Design review of a minibinder against a bacteriocin immunity protein

The binder covered a mostly helical surface of its target, a bacteriocin immunity protein. Phenylalanine, leucine and tryptophan side chains formed a nonpolar patch there, bordered by lysines, glutamates and an arginine. The 64-residue binder laid two helices against it. Every structure and every effect on binding described here was computed, not measured.

Target sequence: MKYPKLEGVGTHLNINPKDNDFMIKVRELVNNDPELLGNNDIMKFVKLAWFRASEDEPVQEIAKELDDELSGYLVKTDFKVPAGVTKLQETLKSYY

Starting binder: PTLEERRRYIRKALRFIRRSLRKALARIAGGSDASAEDMQFYISVAEHLIEEIAEYEAELAAMN

Predicted complex (target, then binder):
């Protein structure tokens, strides 16, 4: 049994971010990068971080943990990842 | 990374993913008032976390 692909601009990050700057920035970054949207592993990490932010968890903790997850993923894939991963990590560092 | 560093990482990751899964399942269970779009997002999160927990638990078991 296969899960549907998580594709499309903004549709996979569907909860209204209201005034949460972290959620807005992450949504914009991902929505403007089709290679991120098309990477199921990266999108799993991003969706978890976005969900935690929607639950009002501290953004500093979320950003640090997502950055750590992405760094581990880079090592595991021998740095064979979309270039947007580096830009996402740089953005995350501004929050912690 | 050493085997022990990998084991520590997995255990840390499992703690925060298990917590997040409980929150997502609570949203699903209480969700008669949630929009269909919110519900689809919560279900998608829960499905991914269930898979990820199983993978991490299997990796951790293989290290023993």
């Amino acid at each position: 049994m296969k899960y549907p692909k998580l594709e499309g601009v903004g549709t996979h990050l569907n909860i209204n971010p209201k005034d949460n700057d972290f959620m807005i920035k992450v949504r914009e970054l991902v929505n403007n990068d089709p290679e991120l949207l098309g990477n199921n592993d990266i999108m799993k990490f991003v969706k978890l971080a976005w969900f935690r932010a929607s639950e009002d968890e501290p953004v500093q903790e979320i950003a640090k943990e997502l950055d750590d997850e992405l760094s581990g993923y880079l090592v595991k894939t021998d740095f064979k990842v979309p270039a947007g991963v580096t830009k996402l990590q740089e953005t995350l560092k501004s929050y912690y | 990374p050493t085997l022990e560093e990998r084991r520590r990482y997995i255990r840390k990751a499992l703690r925060f993913i298990r917590r997040s899964l409980r929150k997502a399942l609570a949203r699903i269970a209480g969700g008669s008032d949630a929009s269909a779009e919110d519900m689809q997002f919560y279900i998608s999160v829960a499905e991914h976390l269930i898979e990820e927990i199983a993978e991490y638990e299997a990796e951790l078991a293989a290290m023993n």

At the start, the binder's first helix brought K23 and A24 against target F51, while K23 and R27 formed salt bridges with target E57 and E55, respectively. From its second helix, F41, Y42 and V45 also met target F51, and L49 rested on target L48.

The first candidate combined F16→Q, S32→G and D38→M, and was predicted to bind more tightly than the start. The pose shifted. Binder F16 had lain against target L48 and E69, whereas glutamine met target R52 and hydrogen-bonded to E57. Methionine settled against target I15, which aspartate had only grazed, and loop position 32 stayed off the interface. Either new contact may have helped, and all three swaps were carried forward.

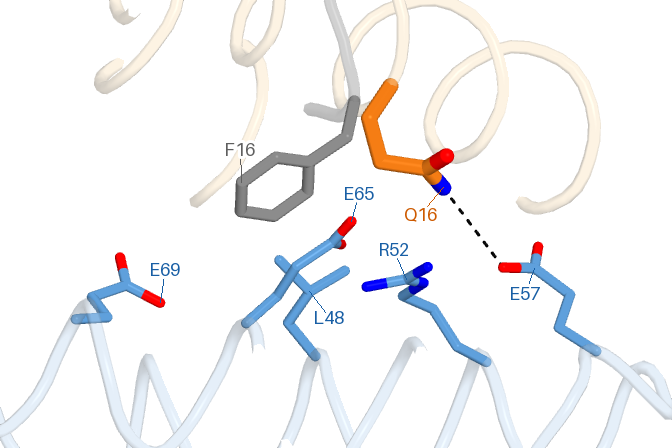
Binder F16→Q, with the old side chain in gray, the new one in orange, and target L48, R52, E57 and E69 in blue. Each close-up shows one of several predicted models, with close polar atoms joined by dashes; only those that persist from model to model count as bonds in the text.

F41→Y, in the second helix, was predicted to diminish binding sharply relative to the best design so far. The phenylalanine had nestled among target I15, K47, W50 and F51, and with tyrosine the binder could not be placed reliably. This largely nonpolar site probably lacked room or a partner for the added hydroxyl.

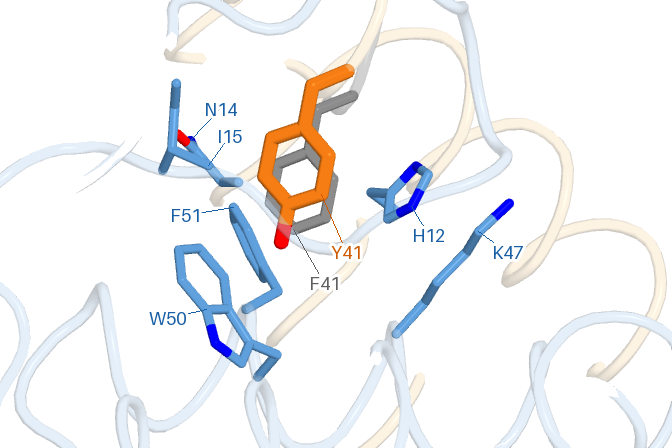
Binder F41→Y among target I15, K47, W50 and F51.

With K23→H, F41→Q and L49→M, the modelled interaction became much weaker. No dependable pose emerged. Histidine would be unlikely to keep the lysine's salt bridge to target E57, glutamine removed the ring beside target W50 and F51, and methionine changed the shape facing target L48. Their separate costs could not be told apart.

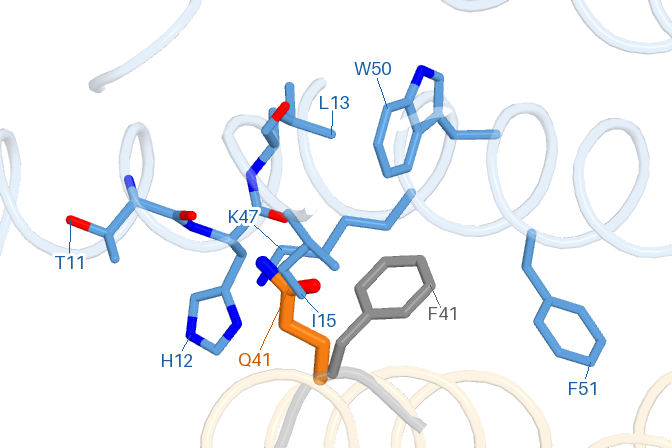
Binder F41→Q laid onto the earlier pose, near target I15, K47, W50 and F51.

The single swap L49→K underperformed badly in silico. Leucine had given the second helix a nonpolar contact with target L48, and the lysine variant had no convincing placement. Burying a charge against a leucine was the likely penalty.

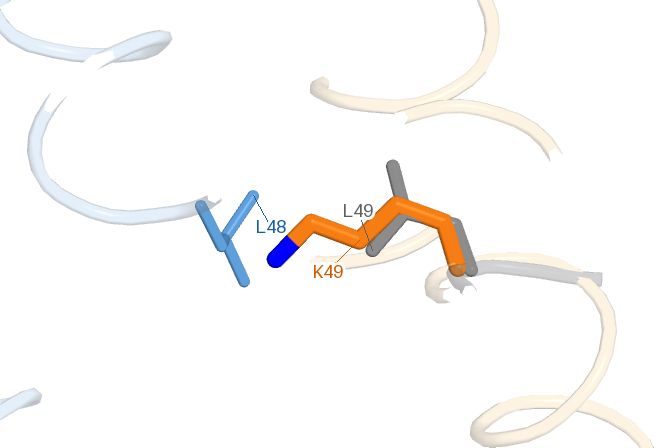
Binder L49→K laid onto the earlier pose, beside target L48.

A candidate carrying K23→E, S44→D and V45→E was predicted to bind far more weakly. Its pose was uncertain, but the old contacts suggested why. Position 23 now offered a like charge to target E57, and a carboxylate replaced the valine lying against target K47 and F51. The effect of replacing binder S44, which had hydrogen-bonded to target K47, could not be separated out.

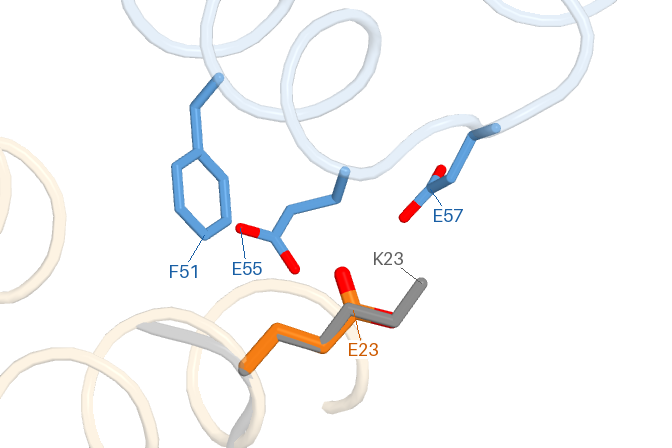
Binder K23→E laid onto the earlier pose, with target F51, E55 and E57.

Together, Q16→N, F41→Q and H48→I underperformed the best design so far in silico. In a shifted pose, the shorter asparagine lost target R52 and E57. Binder Q41 kept target W50 and hydrogen-bonded to the backbone of H12, but gave up I15, K47 and F51. Isoleucine added target K47 and L48 to the histidine's contact with K44, while binder E37 reached target N14 and binder M38 moved from target I15 to N16. These new contacts apparently did not repay the lost ones.

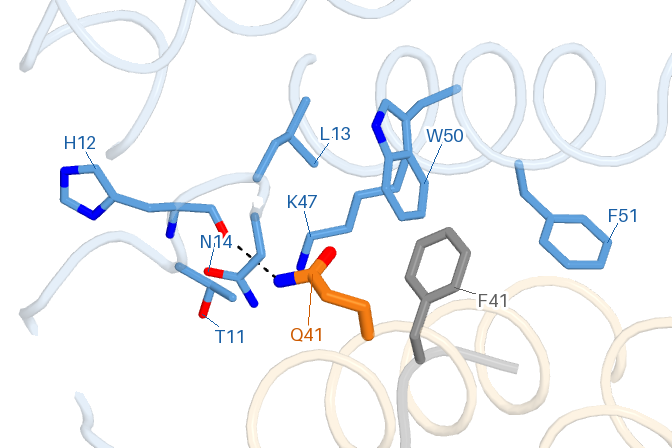
Binder F41→Q with target H12, K47, W50 and F51.

A24→E made the design much less likely to bind, by the model. The first-helix alanine had sat directly on target F51, and the variant found no trustworthy pose. Glutamate was probably too large, too polar or both for that spot.

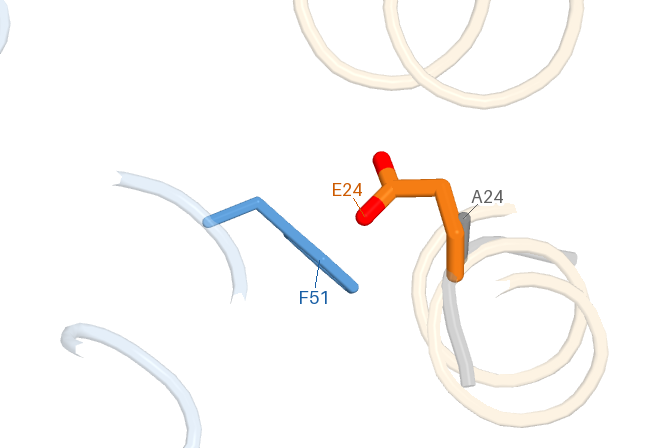
Binder A24→E laid onto the earlier pose, beside target F51.

Predicted binding fell steeply with R27→K, V45→P and L49→R. The complex could not be modelled with confidence. Proline may have distorted the second helix where valine had met target K47 and F51, arginine brought charge toward target L48, and lysine may have paired less well with target E55.

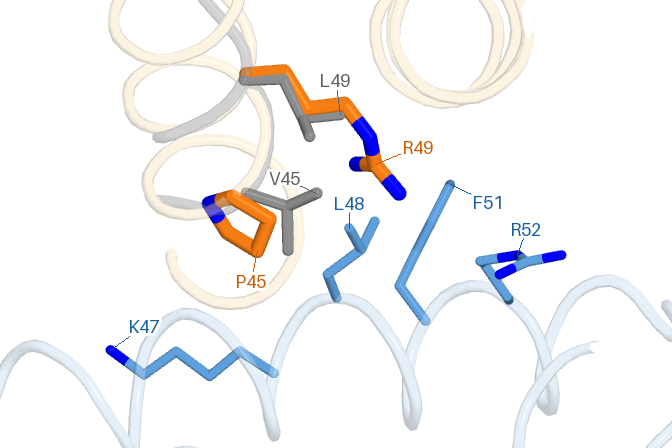
Binder V45→P and L49→R laid onto the earlier pose, near target K47, L48, F51 and R52.

The combination of S20→W, V45→W and H48→E also underperformed by a wide margin in silico. It had no settled pose. The serine had only brushed target L48, F51, R52 and E57, and the valine already touched target F51, so the tryptophans may have crowded the interface. Any attraction between the new glutamate and target K44, the histidine's old partner, was evidently not enough.

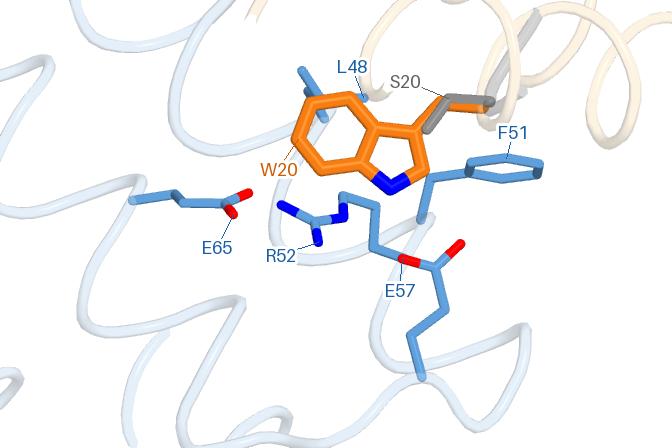
Binder S20→W laid onto the earlier pose, among target L48, F51, R52 and E57.

E37→W, F41→Q and H48→E were together predicted to diminish binding greatly. The binder's placement was again doubtful. Losing the phenylalanine's nonpolar contacts was a plausible cause, although the histidine against target K44 went too, and tryptophan added bulk where binder E37 had scarcely reached target I15.

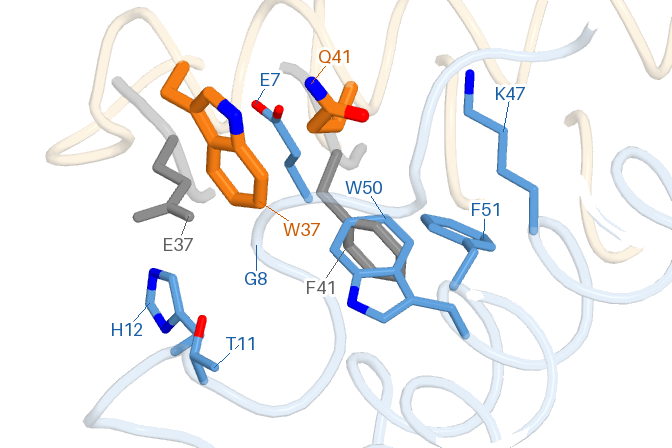
Binder F41→Q and E37→W with target E7, H12, W50 and F51.

On its own, R27→V left the modelled interaction far weaker. Arginine had linked the first helix to target E55 through a salt bridge, which a short, uncharged valine cannot form. No reliable pose remained, suggesting that this pairing helped hold the binder in place.

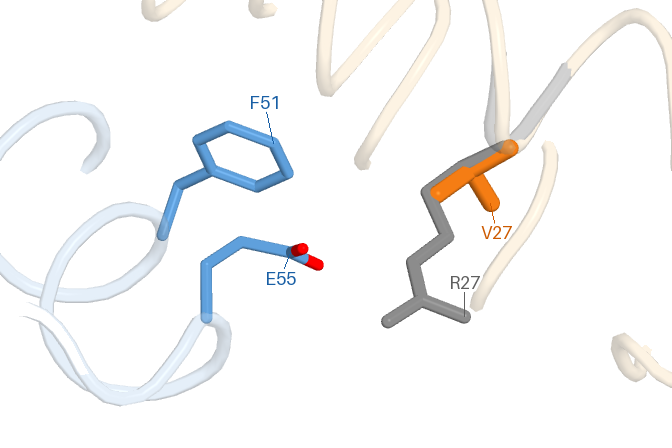
Binder R27→V laid onto the earlier pose, with target F51 and E55.

The candidate with E37→K, F41→M and H48→W was predicted to bind much more weakly. Lysine gained a salt bridge to target E7, and tryptophan spread over target K44, F45 and L48. However, the new methionine kept only target K47 from the phenylalanine's site, and binder M38 lost target I15. Gains elsewhere seemed unable to replace the ring at position 41.

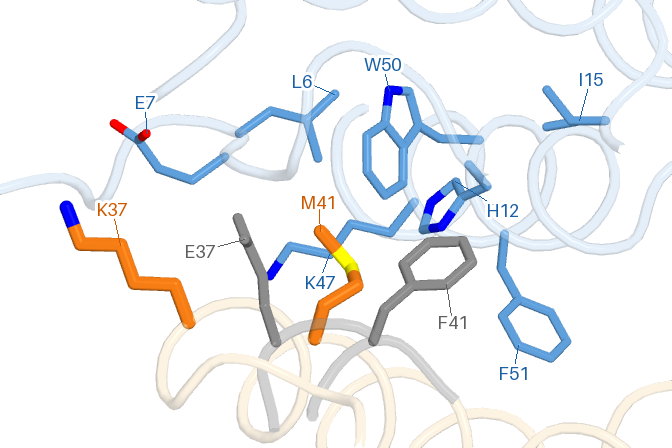
Binder F41→M and E37→K with target E7, I15, K47, W50 and F51.

By the model, binding was far less likely after Q16→E, F41→R and E51→K. No clear pose was found, and each swap posed a possible charge problem. Glutamate replaced a hydrogen-bond partner of target E57, arginine entered the nonpolar site beside target K47, and lysine reversed the charge that had paired with target K44.

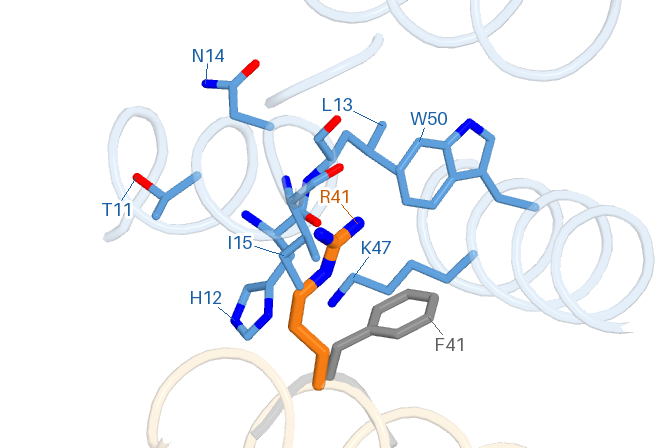
Binder F41→R laid onto the earlier pose, near target H12, I15, K47 and W50.

A candidate with I17→H, S44→D and E47→V outperformed the best design so far in silico. Aspartate turned the serine's hydrogen bond with target K47 into a salt bridge. Binder H17 lightly touched target L48, where isoleucine had made no lasting contact, and binder H48 gained target F45. Binder position 47 stayed clear of the target. The charge pair was an appealing explanation, but no swap was tested alone. All three were kept.

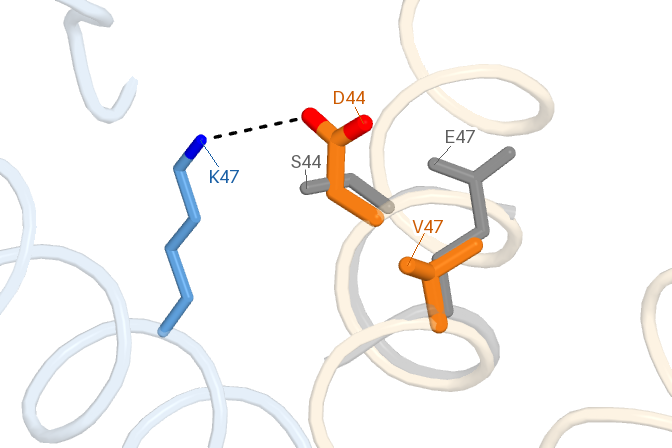
Binder S44→D and E47→V with target K47.

On that new background, A24→F, R27→N and H48→Y greatly weakened the modelled interaction. The resulting pose was unreliable. Phenylalanine may have crowded target F51, asparagine removed the charge facing target E55, and tyrosine enlarged a side chain already fitted against target K44, F45 and L48.

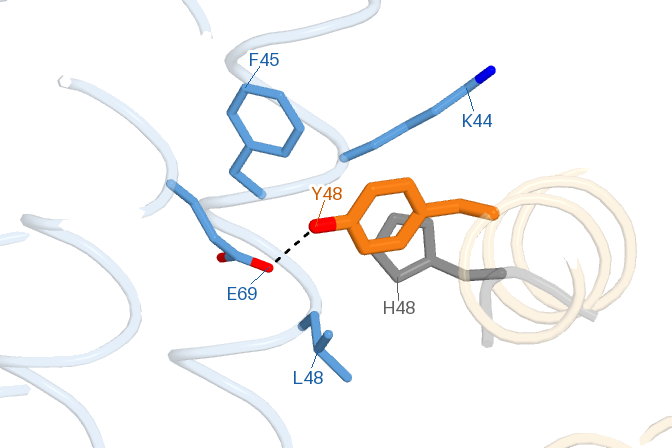
Binder H48→Y with target K44, F45, L48 and E69.

A24→I, R27→A and F41→E gave a design predicted to bind far more weakly. Isoleucine still touched target F51, but alanine lost the salt bridge to target E55. Glutamate left the phenylalanine's site to hydrogen-bond with target N14, and binder V45 slipped from target F51 to L48. The new polar contacts appeared a poor exchange.

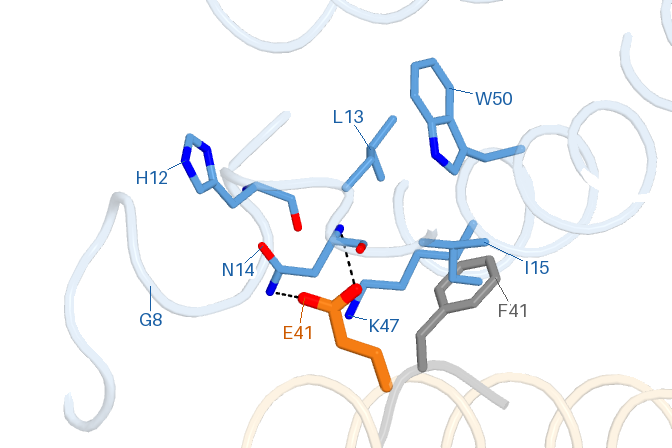
Binder F41→E with target N14, I15, K47 and W50.

A24→W alone underperformed severely in silico. With an indole replacing the methyl group against target F51, the binder had no credible placement. Taken with the glutamate result, this suggested that space at position 24 was tight regardless of polarity.

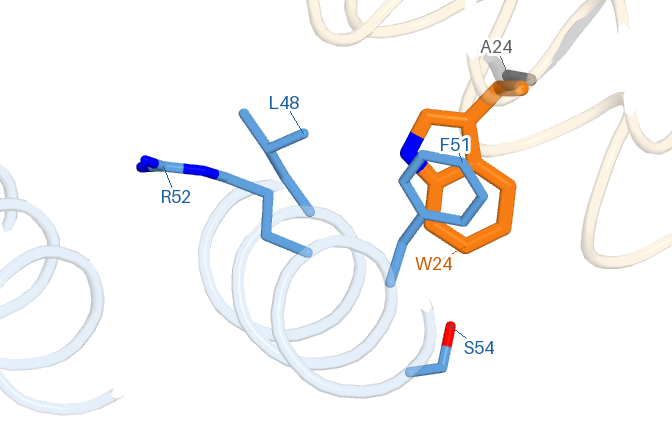
Binder A24→W laid onto the earlier pose, near target L48, F51, R52 and S54.

E52→R, in the binder's second helix, was predicted to boost binding. The glutamate had sat close to the like charge of target E69, whereas arginine formed a salt bridge with it and lay against target F45. Binder Y56 also gained a hydrogen bond to target E69, and binder Q16 and H17 settled against target R52 and L48, respectively. Turning repulsion into attraction probably drove the gain, and the swap was kept.

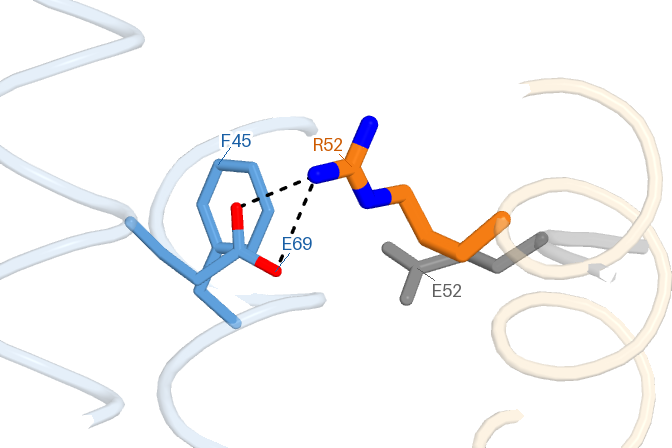
Binder E52→R with target F45 and E69.

That candidate was the best overall, carrying F16→Q, I17→H, S32→G, D38→M, S44→D, E47→V and E52→R. It far outperformed the start in silico, and its interface was modelled with confidence.

Final binder: PTLEERRRYIRKALRQHRRSLRKALARIAGGGDASAEMMQFYIDVAVHLIERIAEYEAELAAMN

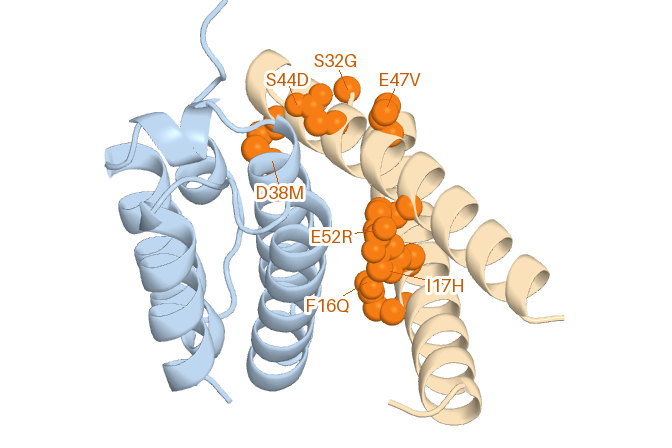
The whole final complex, with the target in pale blue, the binder in pale orange and side chains that differ from the start as orange spheres.

The predictions favored a closely fitted nonpolar center over target F51 and L48: phenylalanine at binder position 41, a small alanine at 24 and leucine at 49, each supported by single swaps. Binder V45 shared that center but was changed only in combinations, and Y42 was never varied. Around it, the predictions favored complementary charges, pairing binder R27 with target E55 and binder R52 with target E69. With less direct evidence, they also favored binder K23, D44 and E51 opposite target E57, K47 and K44, respectively. They argued against bulk at position 24, charge or proline in the nonpolar center, like charges facing each other at the rim, and replacing binder F41, even with tyrosine.